# Mutational analysis of a minibinder against the ALOXE3 PLAT domain

A loop phenylalanine, the first of an adjacent pair, distinguishes this site on the PLAT domain of human hydroperoxide isomerase ALOXE3. All structures and changes in binding described here are computed, and none has been confirmed by measurement.

Target sequence: AVYRLCVTTGPYLRAGTLDNISVTLVGTCGESPKQRLDRMGRDFAPGSVQKYKVRCTAELGELLLLRVHKERYAFFRKDSWYCSRICVTEPDGSVSHFPCYQWIEGYCTVELRPGTAR

Starting binder, 65 residues: SAQEENKRYYSLLRQMVAVHFQFMNGKVSEATFKNIDRLLAEAEEMMAYDYAEDFREFVESQLAQ

Structure prediction before any mutation:
Amino acid sequence: AVYRLCVTTGPYLRAGTLDNISVTLVGTCGESPKQRLDRMGRDFAPGSVQKYKVRCTAELGELLLLRVHKERYAFFRKDSWYCSRICVTEPDGSVSHFPCYQWIEGYCTVELRPGTAR
Amino acid sequence: SAQEENKRYYSLLRQMVAVHFQFMNGKVSEATFKNIDRLLAEAEEMMAYDYAEDFREFVESQLAQ
Repeated sequence: AVYRLCVTTGPYLRAGTLDNISVTLVGTCGESPKQRLDRMGRDFAPGSVQKYKVRCTAELGELLLLRVHKERYAFFRKDSWYCSRICVTEPDGSVSHFPCYQWIEGYCTVELRPGTAR
Repeated sequence: SAQEENKRYYSLLRQMVAVHFQFMNGKVSEATFKNIDRLLAEAEEMMAYDYAEDFREFVESQLAQ
């Protein structure tokens, strides 16, 4: 099963990140692998909308939450990222919206709940 | 503009990351050292002091080995 992510980074000054960003999708029927979001370039630039795929061996059911893992990539100690939202298109074509609208600071894991996207 | 400032800023950071991996992969050259001095000066010009400090500390740790 393929889940398609659309990750929106805020347009603010220095809102992007060069840290490793990974996601885990959590559903009623299981969790996805922890998937690194990497398109070999300008991932998470300020104001960007970037698309990624998460491949699962089986469908996850109803999505309950989305974990965002922000981890060290190079030498940065206090990198900050403004994630606006993540939208997930499920294998059946339905779309789940995960609002974030916060600065994600340093190395951490943030859990996003489904909501109304903007 | 903020868009142009962001492009310059992340171009700077990407170049610092490239230097980082040149050290980690053992591919340091004369050009690498010229780039280090330039990148530190650019970071200070942009008032990106935390990243300049982190970059300098990384480089110094590699040269002390």

Helix 1 of the binder spans two target loops, P11–L18 and Y73–D79, and helix 3 also meets the latter. Each variant is made from, and compared with, the incumbent, the best design so far.

## S61A

The predicted effect of S61A on target engagement is negligible. Neither serine nor alanine at this helix 3 position makes a stable target contact. Binder D50 and Y51 gain polar contacts with target K78 without evident benefit, and S61 stays.

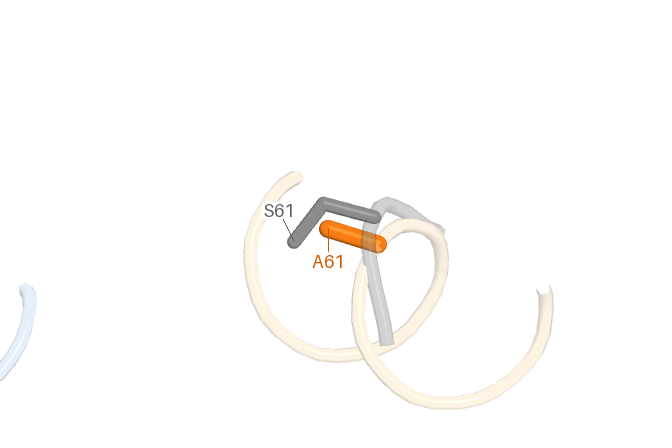
S61A, with the old side chain gray and the new one orange; target residues, blue in other close-ups, are too distant to appear. The close-ups each come from a single predicted structure, whose polar contacts are dashed; the text counts only contacts that most of the models share.

## F21R

The F21R variant shows poorer predicted binding and is dropped. In helix 1, F21 rests against target Y73, whereas arginine only grazes target M40, G41 and Y73. Binder E5 also loses its salt bridge to target R14. A flexible cation may be a poor substitute for ring packing beside a loop that already carries positive charges.

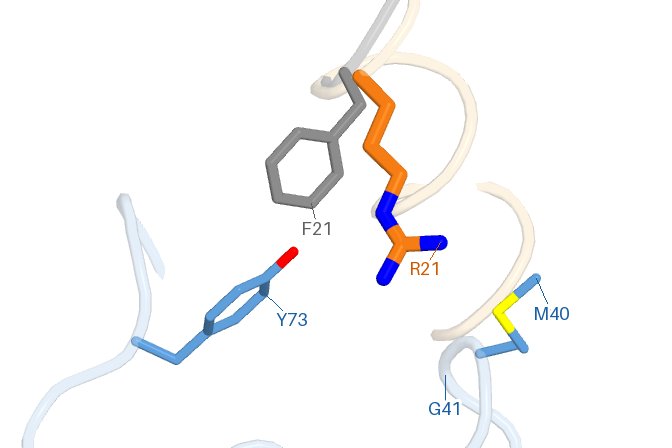
F21R near target M40, G41 and Y73, with the old binder superposed on the new pose.

## Q3R/H20G

The binder bearing Q3R/H20G is expected to engage the target about as tightly as the incumbent, which is retained. Both positions lie in helix 1, and position 3 makes no lasting contact. H20 lies against target A74 and F75, while glycine merely brushes F75, suggesting that the imidazole is dispensable.

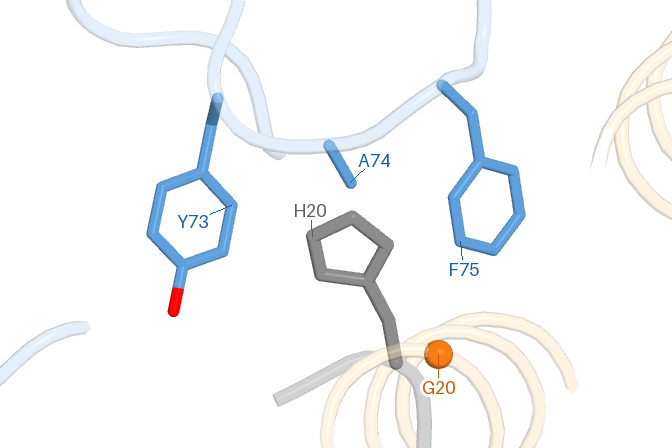
H20G beside target Y73, A74 and F75.

## Y9F

Built from the incumbent, the Y9F variant is the stronger predicted binder and replaces it. Either ring in helix 1 packs against target R14, so the hydroxyl appears unnecessary, and phenylalanine may cost less to desolvate. Changes elsewhere could also contribute: binder M16 reaches target F76, and binder D54 gains a salt bridge to target R77 while leaving target F75.

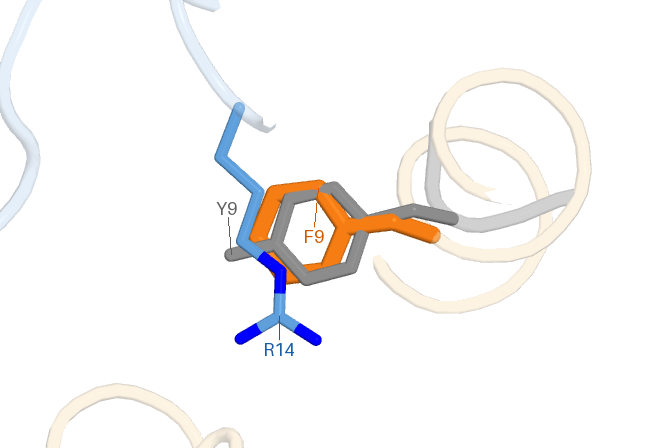
Y9F beside target R14.

## H20A/F21N

The computed effect of H20A/F21N is reduced target engagement, and the pair is discarded. Alanine keeps contact with target F75 but loses A74, while asparagine gives up the packing against target Y73. Thinning two adjacent helix 1 contacts may explain the decline, although this variant cannot separate their effects.

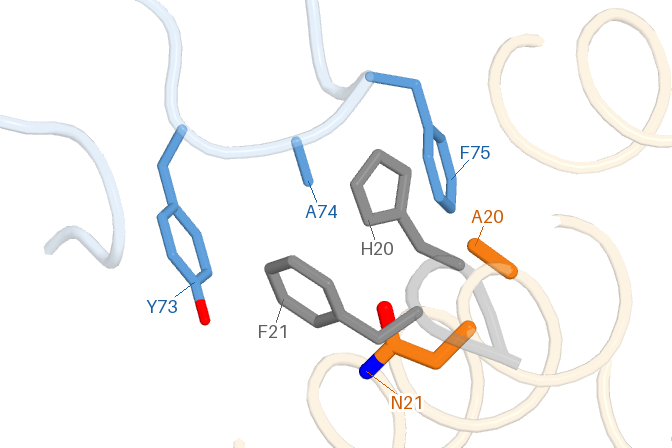
H20A/F21N beside target Y73, A74 and F75.

## F58R

The F58R variant shows essentially unchanged predicted binding, and F58 stays. Like phenylalanine, arginine in helix 3 lies against target F75, although it brings a positive charge near target R72. Its long side chain may supply enough packing surface to stand in for the ring.

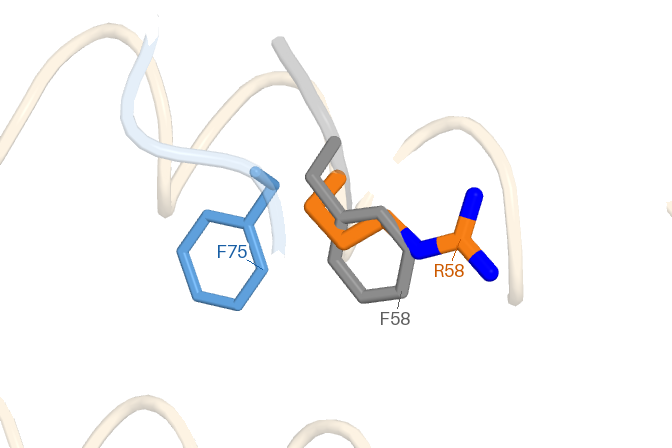
F58R beside target F75.

## F55W/E57Y

The binder bearing F55W/E57Y is predicted to engage the target far less tightly than the incumbent and is rejected. In the incumbent's helix 3, F55 contacts target F75, and E57 forms a salt bridge with target R77. The variant cannot be placed reliably on the target, so added bulk and a lost charge pair are only tentative explanations.

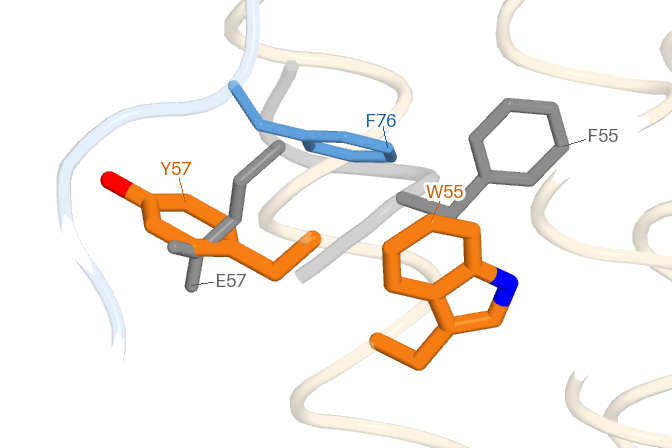
F55W/E57Y near target F76, with the old binder superposed on the new pose.

## M47E/F55W

Derived from the same incumbent, M47E/F55W is modelled as neither stronger nor weaker and is not adopted. Binder loop residue 47 skims target R14 as either methionine or glutamate, and W55 preserves packing against target F75. Tryptophan can thus be accommodated, which suggests that the preceding loss stems from E57Y or its combination with F55W.

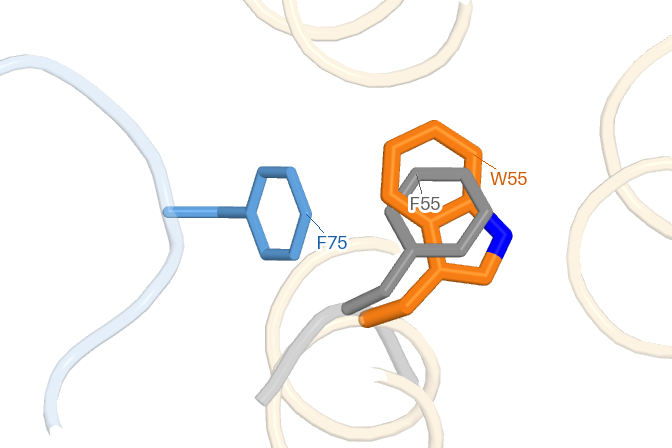
F55W beside target F75.

## R14L

R14L leaves predicted target engagement comparable to the incumbent's, and the arginine stays. Binder R14, in helix 1, only grazes target L18 and G41, whereas leucine settles against L18. This hydrophobic gain may be offset by loss of the salt bridge between binder D54 and target R77.

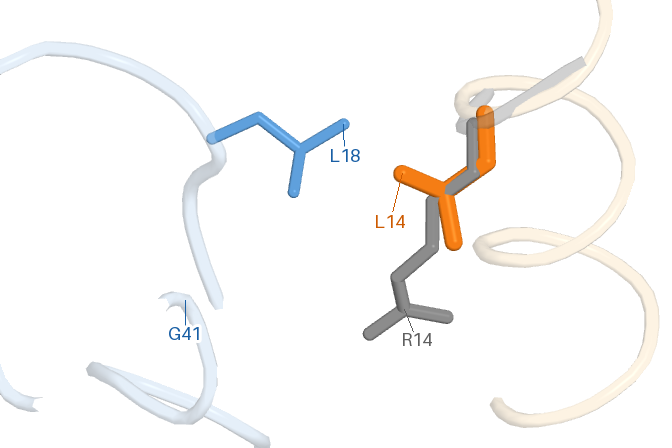
Binder R14L beside target L18 and G41.

## K7A/A31G/M47E

The K7A/A31G/M47E variant shows slightly better predicted binding and becomes the incumbent. Positions 7 in helix 1 and 31 in helix 2 make no persistent target contact, and position 47 still only skims target R14. Glutamate could complement that arginine's charge, but it brings no gain alongside F55W. The contacts do not explain the improvement, and no single mutation can be credited.

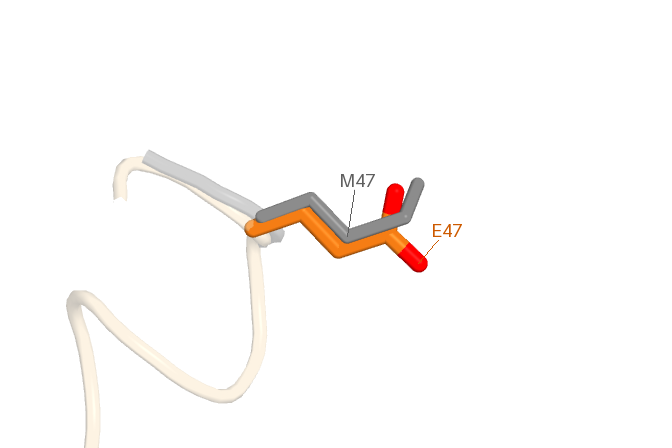
M47E, with no target residue near enough to be shown.

## A2I/H20G

The binder bearing A2I/H20G is expected to engage the target slightly more tightly than the incumbent and succeeds it. At the start of helix 1, isoleucine extends a glancing contact with target L13 to P11 and Y12. Glycine trades histidine's packing against target A74 and F75 for a light touch on F75, and binder F21 loosens from target Y73. Because H20G gives no gain with Q3R, isoleucine is a plausible contributor, but it is not tested alone.

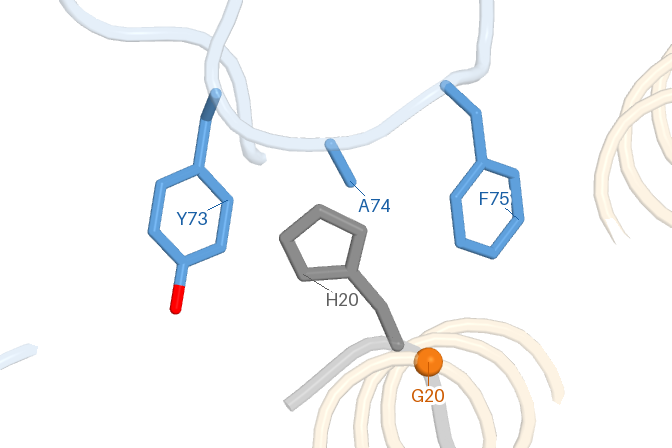
H20G with target Y73, A74 and F75.

## I2Y/F21N

Built from the new incumbent, I2Y/F21N is predicted to be neither stronger nor weaker and is set aside. Tyrosine packs more fully against target Y12 and L13, while asparagine loses the faint contact with target Y73. The two effects could cancel, or both could be small.

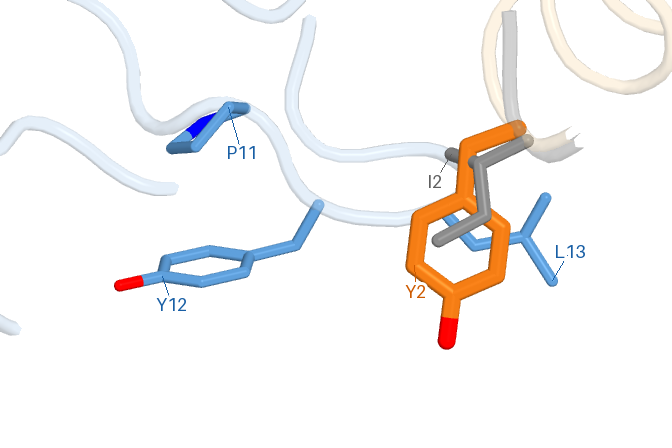
I2Y beside target P11, Y12 and L13.

## F21N

F21N alone has little computed effect on target engagement, and F21 stays. Asparagine makes no stable contact, but the ring it replaces now only brushes target Y73, so there is probably little to lose. In the earlier H20A/F21N comparison, the ring starts out packed against Y73. The result also implies that I2Y adds little.

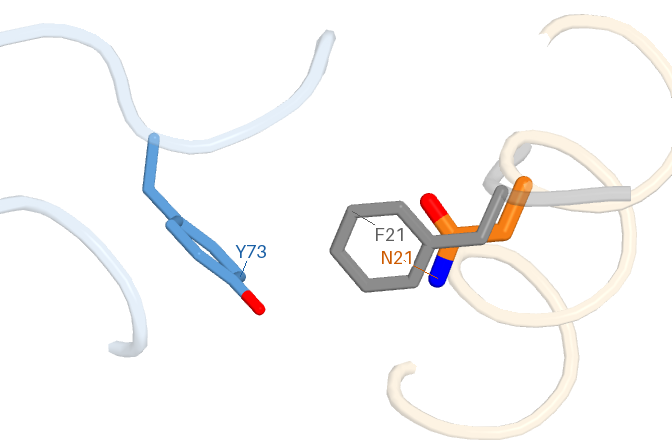
F21N beside target Y73.

## Y10H/Y51R/F55M

The Y10H/Y51R/F55M variant shows far poorer predicted binding and is discarded. In helix 1, Y10 hydrogen-bonds to the backbone of target R14 and G16 and packs against both and P46. The shorter histidine loses these contacts and only grazes target L18, G41 and D43. In helix 3, R51 still meets target F76 but lacks tyrosine's packing and hydrogen bond with target D79, while M55 maintains contact with target F75. The lost tyrosine interactions are likely causes, although their shares are unresolved.

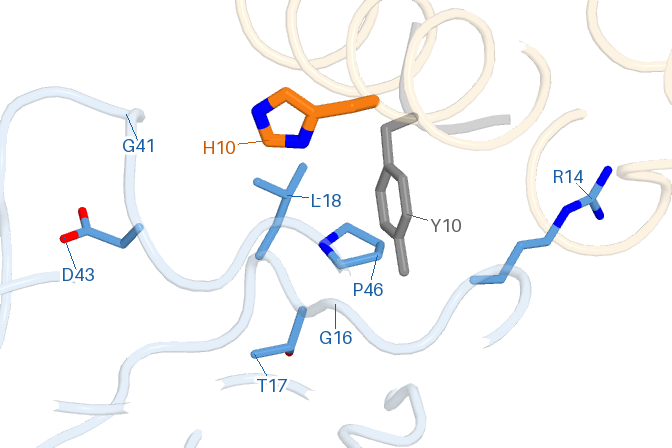
Y10H among target R14, G16, T17, L18, G41, D43 and P46.

## Y51N

The binder bearing Y51N is predicted to engage the target far less tightly than the incumbent, so Y51 stays. Asparagine still contacts target F76 but loses both packing and hydrogen bonding with target D79. Binder M16, V17 and D50 also lose contact with target F75, Y73 and K78, respectively, and new salt bridges from binder D50 and E53 to target R77 do not compensate. Tyrosine probably suits this position because its ring covers F76 while holding a hydrogen-bond donor within reach of D79.

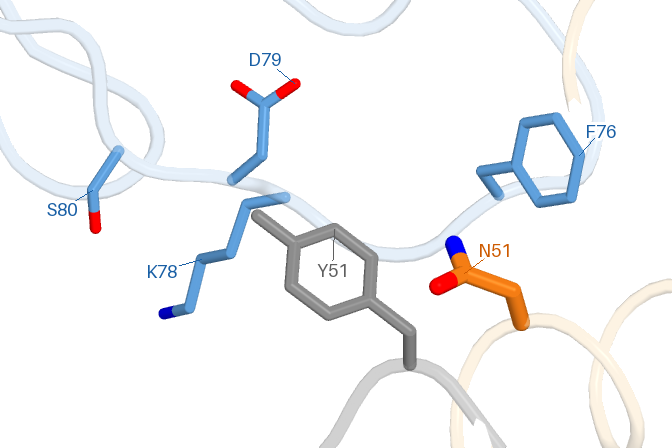
Y51N among target F76, K78, D79 and S80.

## A2I/K7A/Y9F/H20G/A31G/M47E

The best design overall carries these six mutations. It is predicted to bind far better than the starting binder, and its interface is modelled with confidence.

Final sequence: SIQEENARFYSLLRQMVAVGFQFMNGKVSEGTFKNIDRLLAEAEEMEAYDYAEDFREFVESQLAQ

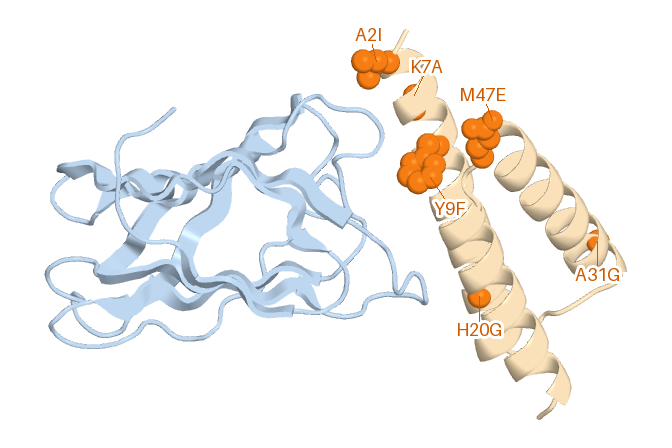
The final complex, with the target pale blue, the binder pale orange and side chains that differ from the start shown as orange spheres.

The predictions favor an aromatic anchor with a hydrogen-bonding tip at each target loop. Binder Y51, against target F76 and D79, has the most direct support. Binder Y10, against the backbone of target R14 and G16, is supported by its contacts and one combined variant. Target R14 is better served by phenylalanine than tyrosine at binder position 9, and it also hydrogen-bonds with binder N6 and the backbone of M46.

Between these anchors, the favored design places hydrophobic binder residues L13, M16, V17, F55 and F58 over target L18, Y73, F75 and F76, with acidic binder D54 and E57 facing target R77. Binder positions 2, 14, 20 and 58 tolerate quite different side chains, and position 55 can accept tryptophan. The predictions argue against a short polar residue at 51, arginine at 21, and the combinations H20A/F21N, F55W/E57Y and Y10H/Y51R/F55M. Extra salt bridges are not expected to make up for a lost tyrosine anchor.